# An antibody Fv against a bacterial MoaD/ThiS family protein

Target, a MoaD/ThiS family protein: MDVDVTLYPPLRHNRFSRATVSLKEPATIDTLLEHLVINQHEVGSVYVNGEYGVFSQSLANGDRVTLLPLIGGG

Starting Fv: VH: EVQLVESGGGLVQPGGSLRLSCAASGFSINDKSMSWVRQAPGKGLEWVSLITRTGGNTYYADSVKGRFTISRDNSKNTLYLQMNSLRAEDTAVYYCARKGVTDSLGALAVWGQGTLVTVSS VL: DIQMTQSPSSLSASVGDRVTITCQASQDIYDLLNWYQQKPGKAPKLLIYDADKLQTGVPSRFSGSGSGTDFTFTISSLQPEDIATYYCQQVFTIPRTFGQGTKVEIK

Predicted complex (target, then binder):
């Protein structure tokens, strides 16, 4: 499946701002994070097709995924 | 036609309980994150709660955490807000809302008409 | 929690005036800010999403701009039907906090 991924700073550093990412089915947000080498604790919010989502959420071909950083980590 | 209709508001004493319903039509609530937003009389909007699509993870404002429970029944296409231990400051019009069909992050384009909850002795 | 501060709390303007409302976030929310209009006795209506994108069916006199912490909502030529309270909302993280609102009146 292909998903359209948007990364916000600092997650996009040395990666990309927006790209199509190919994943083997079945895939979840966790699968995507593993593929992108992003640690789950770096992510504060996940959106799939503009809806607030969770890491275990299943992905489908053509999904739009936005990953937002965890800010205020103190 | 996409529509949300809230019901179950009314007058309740402090410490009481009330369950709000939000009947959805024209779409399946199973495919959407659903939200409750409230507005005290003469005051601004306050986000109350969100339930994610599928799987049903729930989130709450600190002011209601532990007292309110958001849920849904996908077979009835209905969103609920169970409100326990009600306080005077919970007096508000309660709206259910969902994201529109646009390419937006969490933008609430579909709203119900609201239902009034009054918490008074 | 991210606090959202709107300015001004209220304003009066004449038909045809340019109206500007600002919204300030207590921390960086990138472009993840929406604007709503609420007319008396009605549910809120989405006008602007992602800081600067116009919702379908919304007149082009409404616009938004900004990123980071400072955001601006503009009505280029105020109309009588624009009497309402306007709210910003951040959607960067939970809780999805709103600004306190800006009441716009015709004078």
């Amino acid at each position: 499946m292909d998903v359209d991924v948007t990364l916000y700073p600092p997650l996009r550093h040395n990666r990309f701002s927006r790209a199509t990412v190919s994943l083997k089915e079945p895939a979840t947000i966790d699968t995507l994070l593993e593929h992108l080498v992003i640690n789950q604790h770096e992510v504060g919010s996940v959106y799939v097709n503009g809806e607030y989502g969770v890491f275990s959420q299943s992905l489908a071909n053509g999904d739009r995924v936005t990953l937002l950083p965890l800010i205020g980590g103190g | 036609e996409v529509q949300l209709v809230e019901s179950g508001g009314g007058l309740v004493q402090p410490g009481g309980s009330l369950r709000l319903s939000c009947a959805a039509s024209g779409f399946s609530i199973n495919d959407k994150s659903m939200s409750w937003v409230r507005q005290a009389p003469g005051k601004g909007l306050e986000w109350v709660s969100l339930i994610t699509r599928t799987g049903g993870n729930t989130y709450y404002a600190d002011s209601v955490k532990g007292r309110f429970t958001i849920s849904r029944d996908n077979s009835k296409n209905t969103l609920y807000l169970q409100m326990n231990s009600l306080r005077a400051e919970d007096t508000a019009v309660y709206y259910c809302a969902r994201k529109g069909v646009t390419d937006s992050l969490g933008a609430l384009a579909v709203w119900g008409q609201g239902t009034l909850v009054t918490v008074s002795s | 929690d991210i606090q959202m501060t709107q300015s001004p709390s209220s304003l009066s303007a004449s038909v045809g005036d340019r109206v500007t409302i600002t919204c300030q976030a207590s921390q960086d929310i990138y472009d993840l800010l929406n604007w709503y209009q609420q007319k008396p006795g009605k549910a809120p209506k989405l006008l602007i999403y992602d800081a600067d994108k116009l919702q379908t069916g919304v007149p082009s006199r409404f616009s938004g701009s900004g990123s980071g912490t400072d955001f601006t909502f503009t009505i280029s030529s105020l109309q009588p039907e624009d009497i309402a309270t306007y709210y910003c909302q951040q959607v960067f993280t939970i809780p999805r906090t709103f600004g306190q609102g800006t009441k716009v009146e015709i004078k």

The site spans strand residues such as Tyr8, Tyr47, Arg64, Thr66, Leu68 and Pro69, and loop residues including Pro9, Asn49 through Val54, Gln57 and Ile71. Initially the heavy chain mainly faces Gly50 through Val54, and the light chain covers Tyr8 and Leu68 through Ile71.

Antibody residues carry H: or L: and are numbered sequentially along each chain; unprefixed residues are the target's. All structures and outcomes here are computed, with nothing measured at the bench. Each mutant is built on and compared with the incumbent, the best design so far.

## Mutant 1

H:p.Leu50Val/H:p.Thr52Phe/H:p.Leu105Tyr is a far poorer predicted binder. In the incumbent, H:Leu50 rests on Tyr52, H:Thr52 grazes it, and H:Leu105 of CDR-H3 lies against Tyr47 and Thr66. The new rings may crowd these surfaces, but the mutant has no reliable pose to inspect.

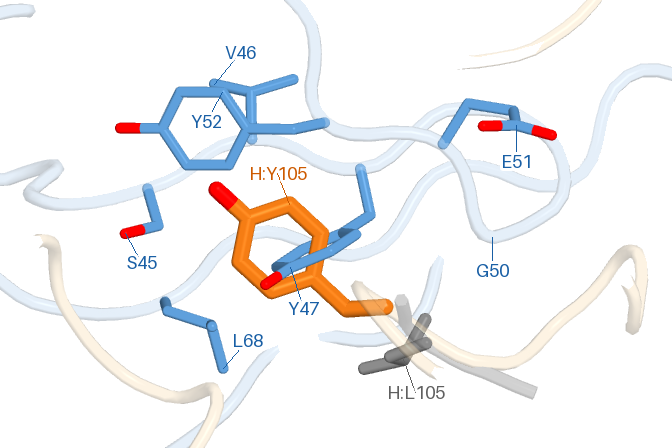
H:p.Leu105Tyr is overlaid on the earlier pose near Tyr47 and Leu68, with the old side chain gray, the new orange and the target blue. Here and below, any dashes link polar atoms that lie close in one sampled model; the description keeps to bonds found in a majority of the models.

## Mutant 2

H:p.Ser33Tyr/L:p.Arg96Leu gives a poorer predicted binder. H:Tyr33 in CDR-H1 leans on Glu51 and Tyr52 but loses the serine's backbone hydrogen bond to Glu51, and the H:Lys32–Glu51 salt bridge goes too. In CDR-L3, leucine cannot make arginine's hydrogen bond to Tyr47. The added packing apparently fails to repay these polar losses.

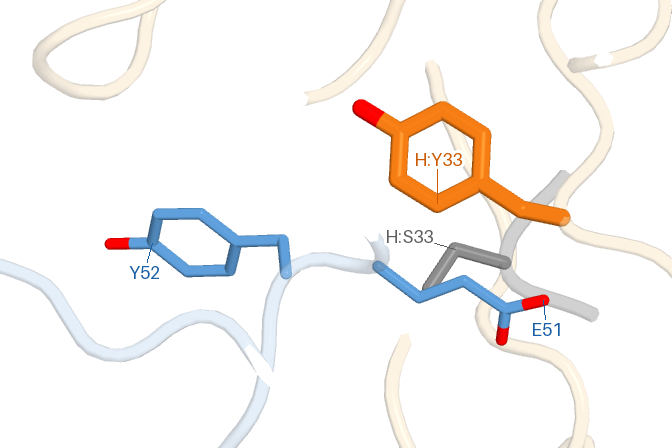
H:p.Ser33Tyr is shown with Glu51 and Tyr52.

## Mutant 3

L:p.Tyr30Phe/L:p.Phe92Tyr leaves predicted binding about level. Position 30 in CDR-L1 loses its hydrogen bond to the Pro9 backbone, while L:Tyr92 in CDR-L3 gains one to the Pro69 backbone. Both rings stay on the hydrophobic patch around Ile71, so the changes may offset each other or simply matter little.

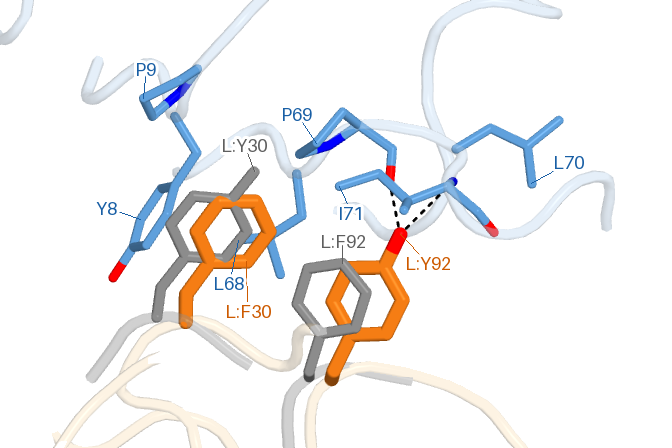
L:p.Tyr30Phe/L:p.Phe92Tyr appears with Tyr8, Pro9, Leu68, Pro69 and Ile71.

## Mutant 4

H:p.Thr54Val/H:p.Thr102Ser is a better predicted binder and becomes the incumbent. Neither threonine had a stable target contact; now H:Val54 in CDR-H2 packs against Gln57, and H:Ser102 in CDR-H3 brushes Asn49 and Gly50. H:Lys99 replaces H:Gly106 in hydrogen bonding to the Gly50 backbone, while the H:Lys32 salt bridge and the H:Asn57–Val54 contact disappear. Valine's extra methyl may help, though neither edit is tested alone.

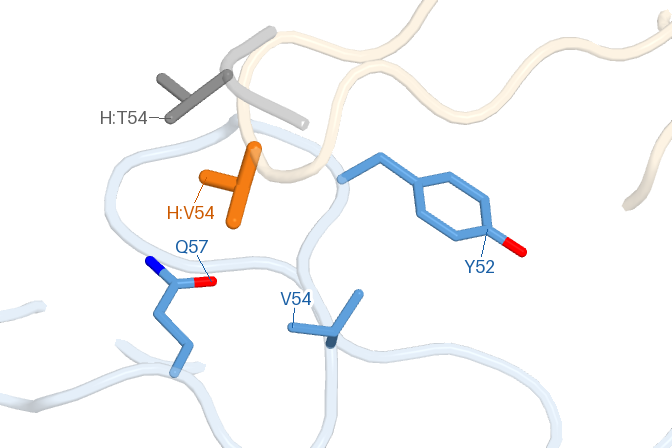
H:p.Thr54Val is shown near Tyr52, Val54 and Gln57, with the old binder overlaid on the new pose.

## Mutant 5

H:p.Leu105Asn/L:p.Tyr30Trp scarcely changes predicted binding. H:Asn105 stays on Tyr47 and trades leucine's Leu68 contact for hydrogen bonds to Arg64 and Thr66, suggesting room for a neutral polar group. L:Trp30 still covers Tyr8, Pro9 and Pro69, without the bond to Pro9. H:Lys99 comes close to the like-charged Arg64, which may cancel any gain.

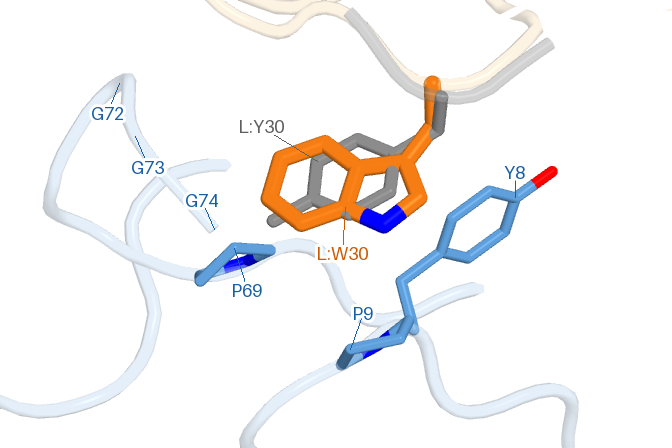
L:p.Tyr30Trp is drawn with Tyr8, Pro9 and Pro69.

## Mutant 6

H:p.Thr52Val/L:p.Val91Trp makes a much poorer predicted binder. H:Thr52 was packed against Tyr52, and L:Val91 in CDR-L3 just reached Tyr47. The complex is too uncertain to interpret, but tryptophan may not fit, or the threonine hydroxyl may be missed.

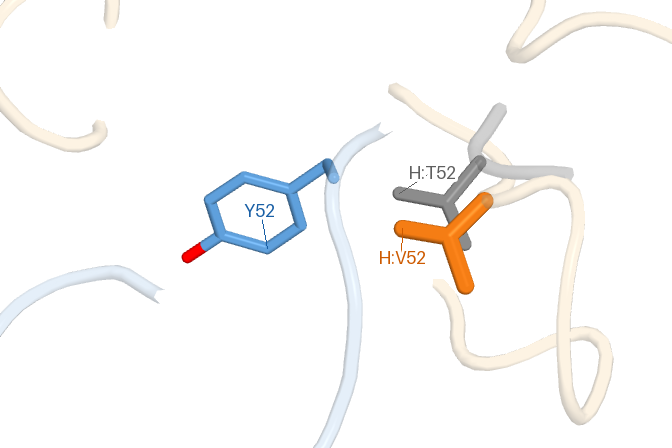
H:p.Thr52Val is shown beside Tyr52.

## Mutant 7

With H:p.Lys32Arg/L:p.Arg96Tyr, predicted binding holds steady. H:Arg32 only skims Glu51, as the lysine did. L:Tyr96 keeps the hydrogen bond to Tyr47, which suggests that the bond matters more than arginine's charge.

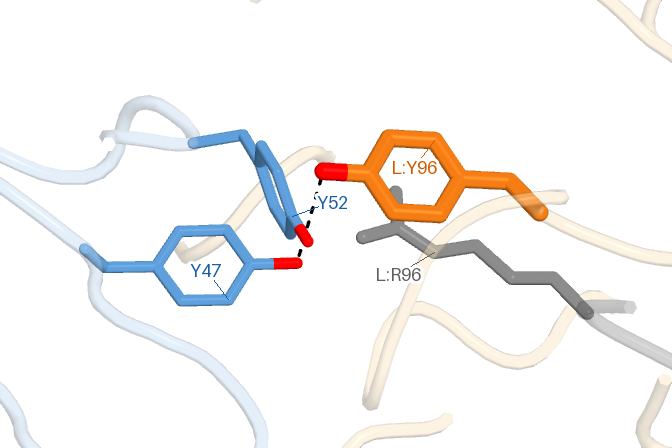
L:p.Arg96Tyr appears with Tyr47 and Tyr52.

## Mutant 8

H:p.Ser33Asn/H:p.Ser104Arg is neither a better nor a poorer predicted binder. H:Asn33 preserves the backbone bond to Glu51 and exchanges serine's side-chain bond to that residue for one to the Tyr52 backbone. Position 104 in CDR-H3 remains marginal to Gly50, so its new charge seems to find no partner.

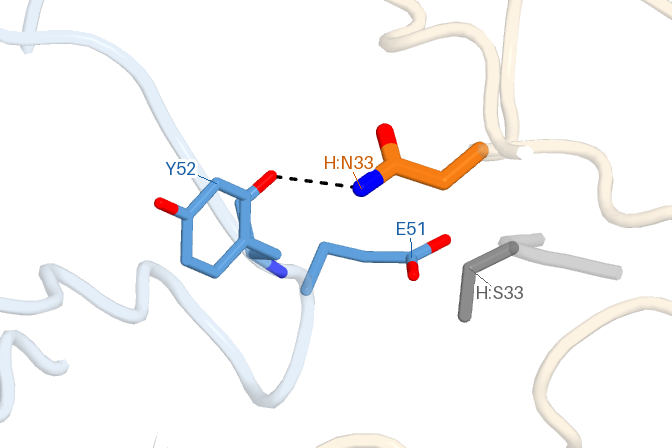
H:p.Ser33Asn is drawn with Glu51 and Tyr52.

## Mutant 9

H:p.Ser102Asp/L:p.Asp31Gln/L:p.Phe92Met yields a poorer predicted binder. H:Asp102 gains a main-chain bond with Gly50, and L:Met92 covers Leu68, Pro69 and Ile71 as phenylalanine did. The visible loss is in CDR-L1, where glutamine gives up aspartate's hydrogen bond to Tyr8. That is the likeliest cause, although it is not isolated.

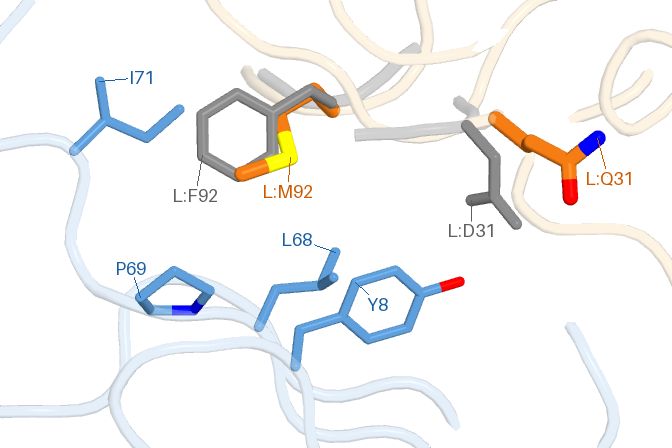
L:p.Asp31Gln/L:p.Phe92Met is shown with Tyr8, Leu68, Pro69 and Ile71.

## Mutant 10

H:p.Asp31Glu/H:p.Arg53Lys is a better predicted binder and takes over as incumbent. Both edits conserve charge: H:Glu31 in CDR-H1 still grazes Glu51, and H:Lys53 in CDR-H2 lies against it as arginine did. The unchanged contacts do not explain the gain.

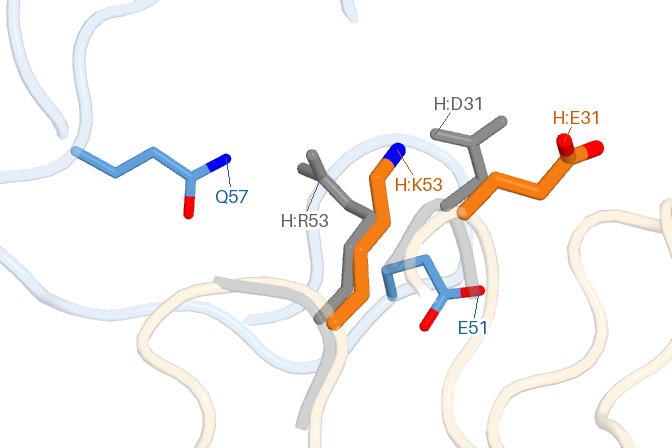
H:p.Asp31Glu/H:p.Arg53Lys appears with Glu51 and Gln57.

## Mutant 11

H:p.Thr52Ala/H:p.Val54Ser/L:p.Asp31Tyr is a far poorer predicted binder. It shrinks the CDR-H2 side chains resting on Tyr52 and Gln57 and replaces the carboxylate that bonds to Tyr8. With no dependable model of the complex, any of these could be responsible.

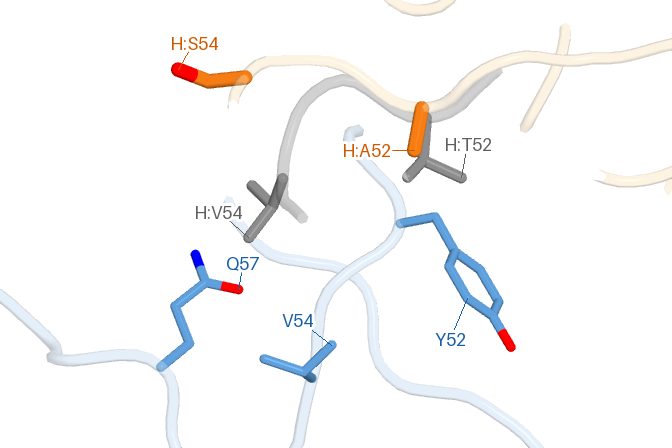
H:p.Thr52Ala/H:p.Val54Ser is overlaid on the earlier pose near Tyr52, Val54 and Gln57.

## Mutant 12

H:p.Asp103Thr/L:p.Arg96Ile produces a much poorer predicted binder, whose placement is unresolved. In the incumbent, H:Asp103 of CDR-H3 forms a salt bridge with Arg64, and L:Arg96 bonds to Tyr47. Threonine lacks the charge and isoleucine the polar group, the latter echoing mutant 2.

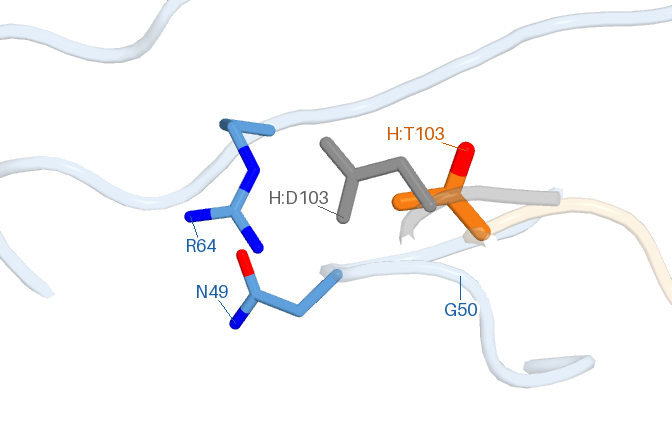
H:p.Asp103Thr is overlaid on the earlier pose near Asn49, Gly50 and Arg64.

## Mutant 13

H:p.Ser33Gly/H:p.Asn57Arg/H:p.Val101Pro gives a better predicted binder, and all three edits are carried forward. Where asparagine only brushed Val54, H:Arg57 in CDR-H2 packs against it and hydrogen bonds to the Tyr52 and Gly53 backbones, a good use of a long donor side chain. H:Gly33 retains the backbone bond to Glu51.

Position 101 still has no stable target contact, but proline may reshape CDR-H3: the H:Ser102 backbone now bonds to Arg64, H:Leu105 reaches Thr66, and the H:Asp103 salt bridge disappears. L:Gln27 also bonds to the Gly72 backbone. The credit cannot be divided among the edits.

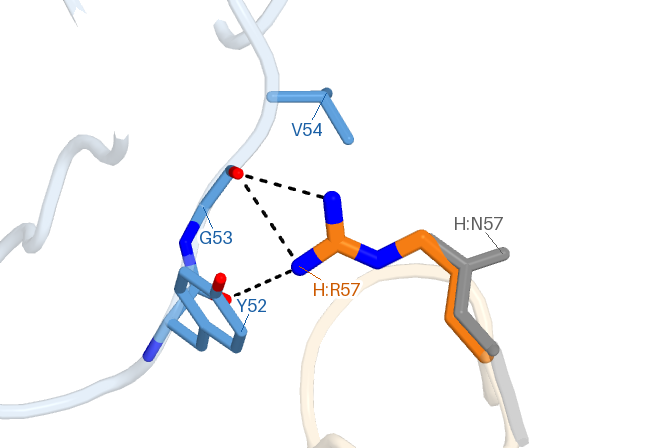
H:p.Asn57Arg is shown with Tyr52, Gly53 and Val54.

## Mutant 14

H:p.Gly33Arg/L:p.Arg96Gly is a far poorer predicted binder, with no trustworthy pose. Arginine may be too bulky where the main chain meets Glu51, despite its complementary charge. Glycine at L:96 also removes the side chain that bonds to Tyr47.

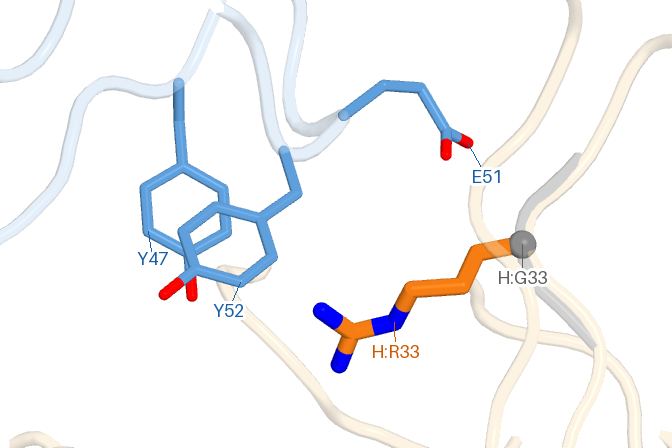
H:p.Gly33Arg is overlaid on the earlier pose near Tyr47, Glu51 and Tyr52.

## Mutant 15

H:p.Gly33Val/H:p.Ser102Thr makes a much poorer predicted binder. Both edits add β-branching where the backbone bonds to the target, at Glu51 and Arg64 respectively. The pose is uncertain, but since the starting design accommodates H:Thr102, I suspect the valine more.

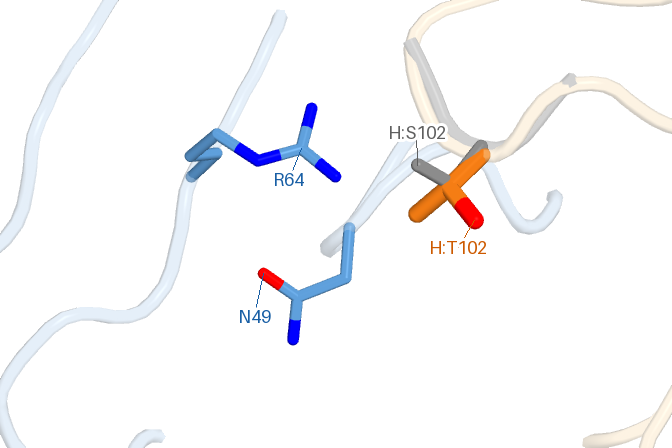
H:p.Ser102Thr is drawn with Asn49 and Arg64.

## Mutant 16

L:p.Lys53Thr/L:p.Ile94Pro leaves predicted binding essentially unchanged. Position 53 in CDR-L2 stays out of steady contact, and L:Pro94 in CDR-L3 offers Tyr52 a nonpolar surface much as isoleucine did. H:Leu105 loses touch with Leu68 at no evident cost.

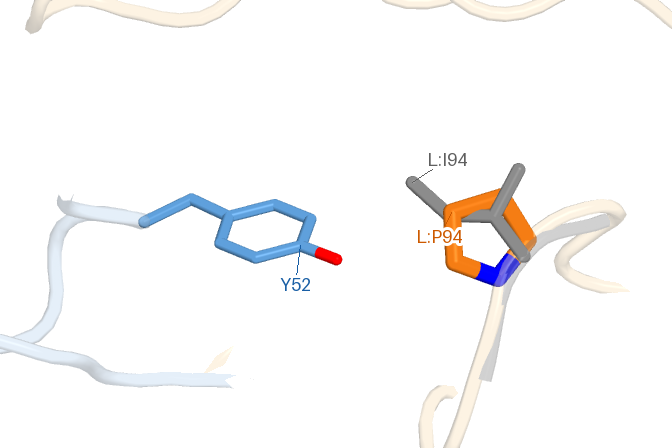
L:p.Ile94Pro appears beside Tyr52.

## Mutant 17

H:p.Asn30Asp/L:p.Gln55His/L:p.Thr93Val is a comparable predicted binder. The first two positions, in CDR-H1 and CDR-L2, engage the target neither before nor after. In CDR-L3, L:Val93 matches threonine's shape and keeps its contact with Ile71.

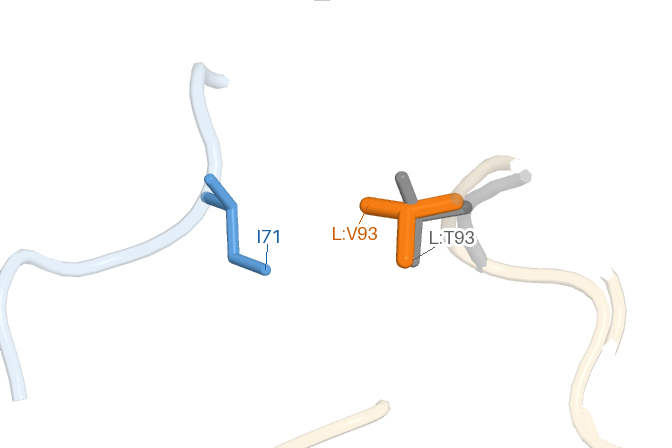
L:p.Thr93Val is shown beside Ile71.

## Mutant 18

H:p.Leu105Glu/L:p.Thr93Met is a far poorer predicted binder and cannot be placed reliably. H:Leu105 sat against Tyr47, Thr66 and Leu68, where burying a carboxylate would probably cost more than mutant 5's neutral asparagine. Methionine may also be too long beside Ile71.

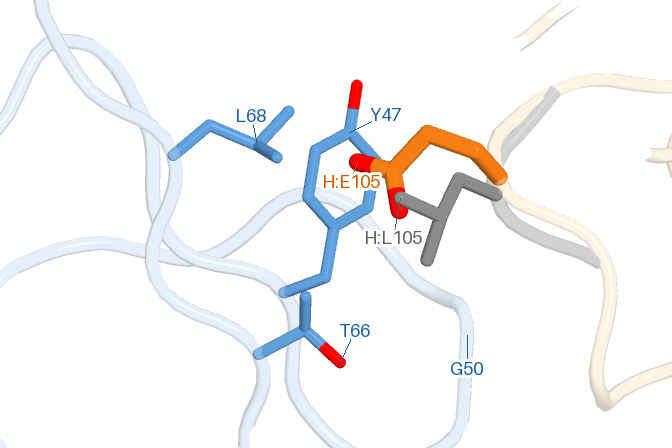
H:p.Leu105Glu is overlaid on the earlier pose near Tyr47, Thr66 and Leu68.

## The resulting design

Mutant 13 is the best overall, a far better predicted binder than the start, with a moderately confident interface. It combines the edits of mutants 4, 10 and 13 and keeps the original light chain.

Final Fv: VH: EVQLVESGGGLVQPGGSLRLSCAASGFSINEKGMSWVRQAPGKGLEWVSLITKVGGRTYYADSVKGRFTISRDNSKNTLYLQMNSLRAEDTAVYYCARKGPSDSLGALAVWGQGTLVTVSS VL: DIQMTQSPSSLSASVGDRVTITCQASQDIYDLLNWYQQKPGKAPKLLIYDADKLQTGVPSRFSGSGSGTDFTFTISSLQPEDIATYYCQQVFTIPRTFGQGTKVEIK

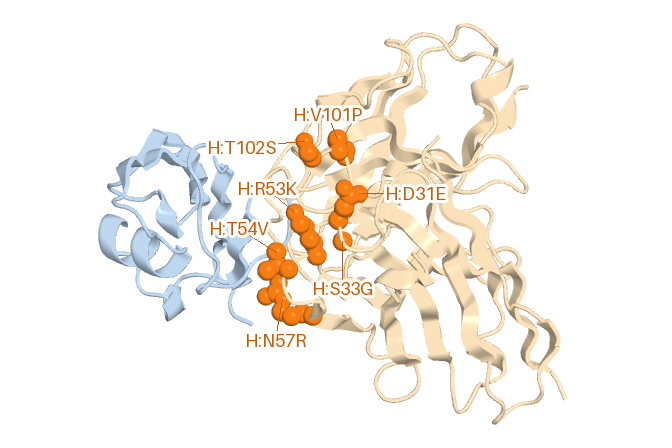
The final complex shows the target in pale blue, the binder in pale orange, and side chains changed from the start as orange spheres.

## What this target wants

Because edits came in groups, these preferences are inferences. Along the Gly50 to Gln57 loop, the predictions favor exposed backbone met by hydrogen bonds from H:Lys99 and H:Arg57, with H:Lys53 against Glu51 and H:Val54 against Gln57. H:33 suits glycine, serine or asparagine, whose backbone can reach Glu51. Tyr52 is enclosed by H:Thr52, H:Tyr59 and a compact nonpolar L:94.

On the strands, they favor a hydrogen-bonding arginine or tyrosine at L:96 for Tyr47, aspartate at L:31 for Tyr8, and leucine or neutral asparagine at H:105. Arg64 can be met by the H:Ser102 backbone without a salt bridge. The patch from Pro9 to Leu68, Pro69 and Ile71 suits aromatics at L:30 and L:92, with threonine or valine at L:93.

The predictions argue against bulk or β-branching at H:33, tyrosine or glutamate at H:105, tryptophan at L:91, and losing the polar groups that meet Tyr47 and Tyr8. H:Thr52 is best left alone, since every mutant replacing it is a far poorer predicted binder.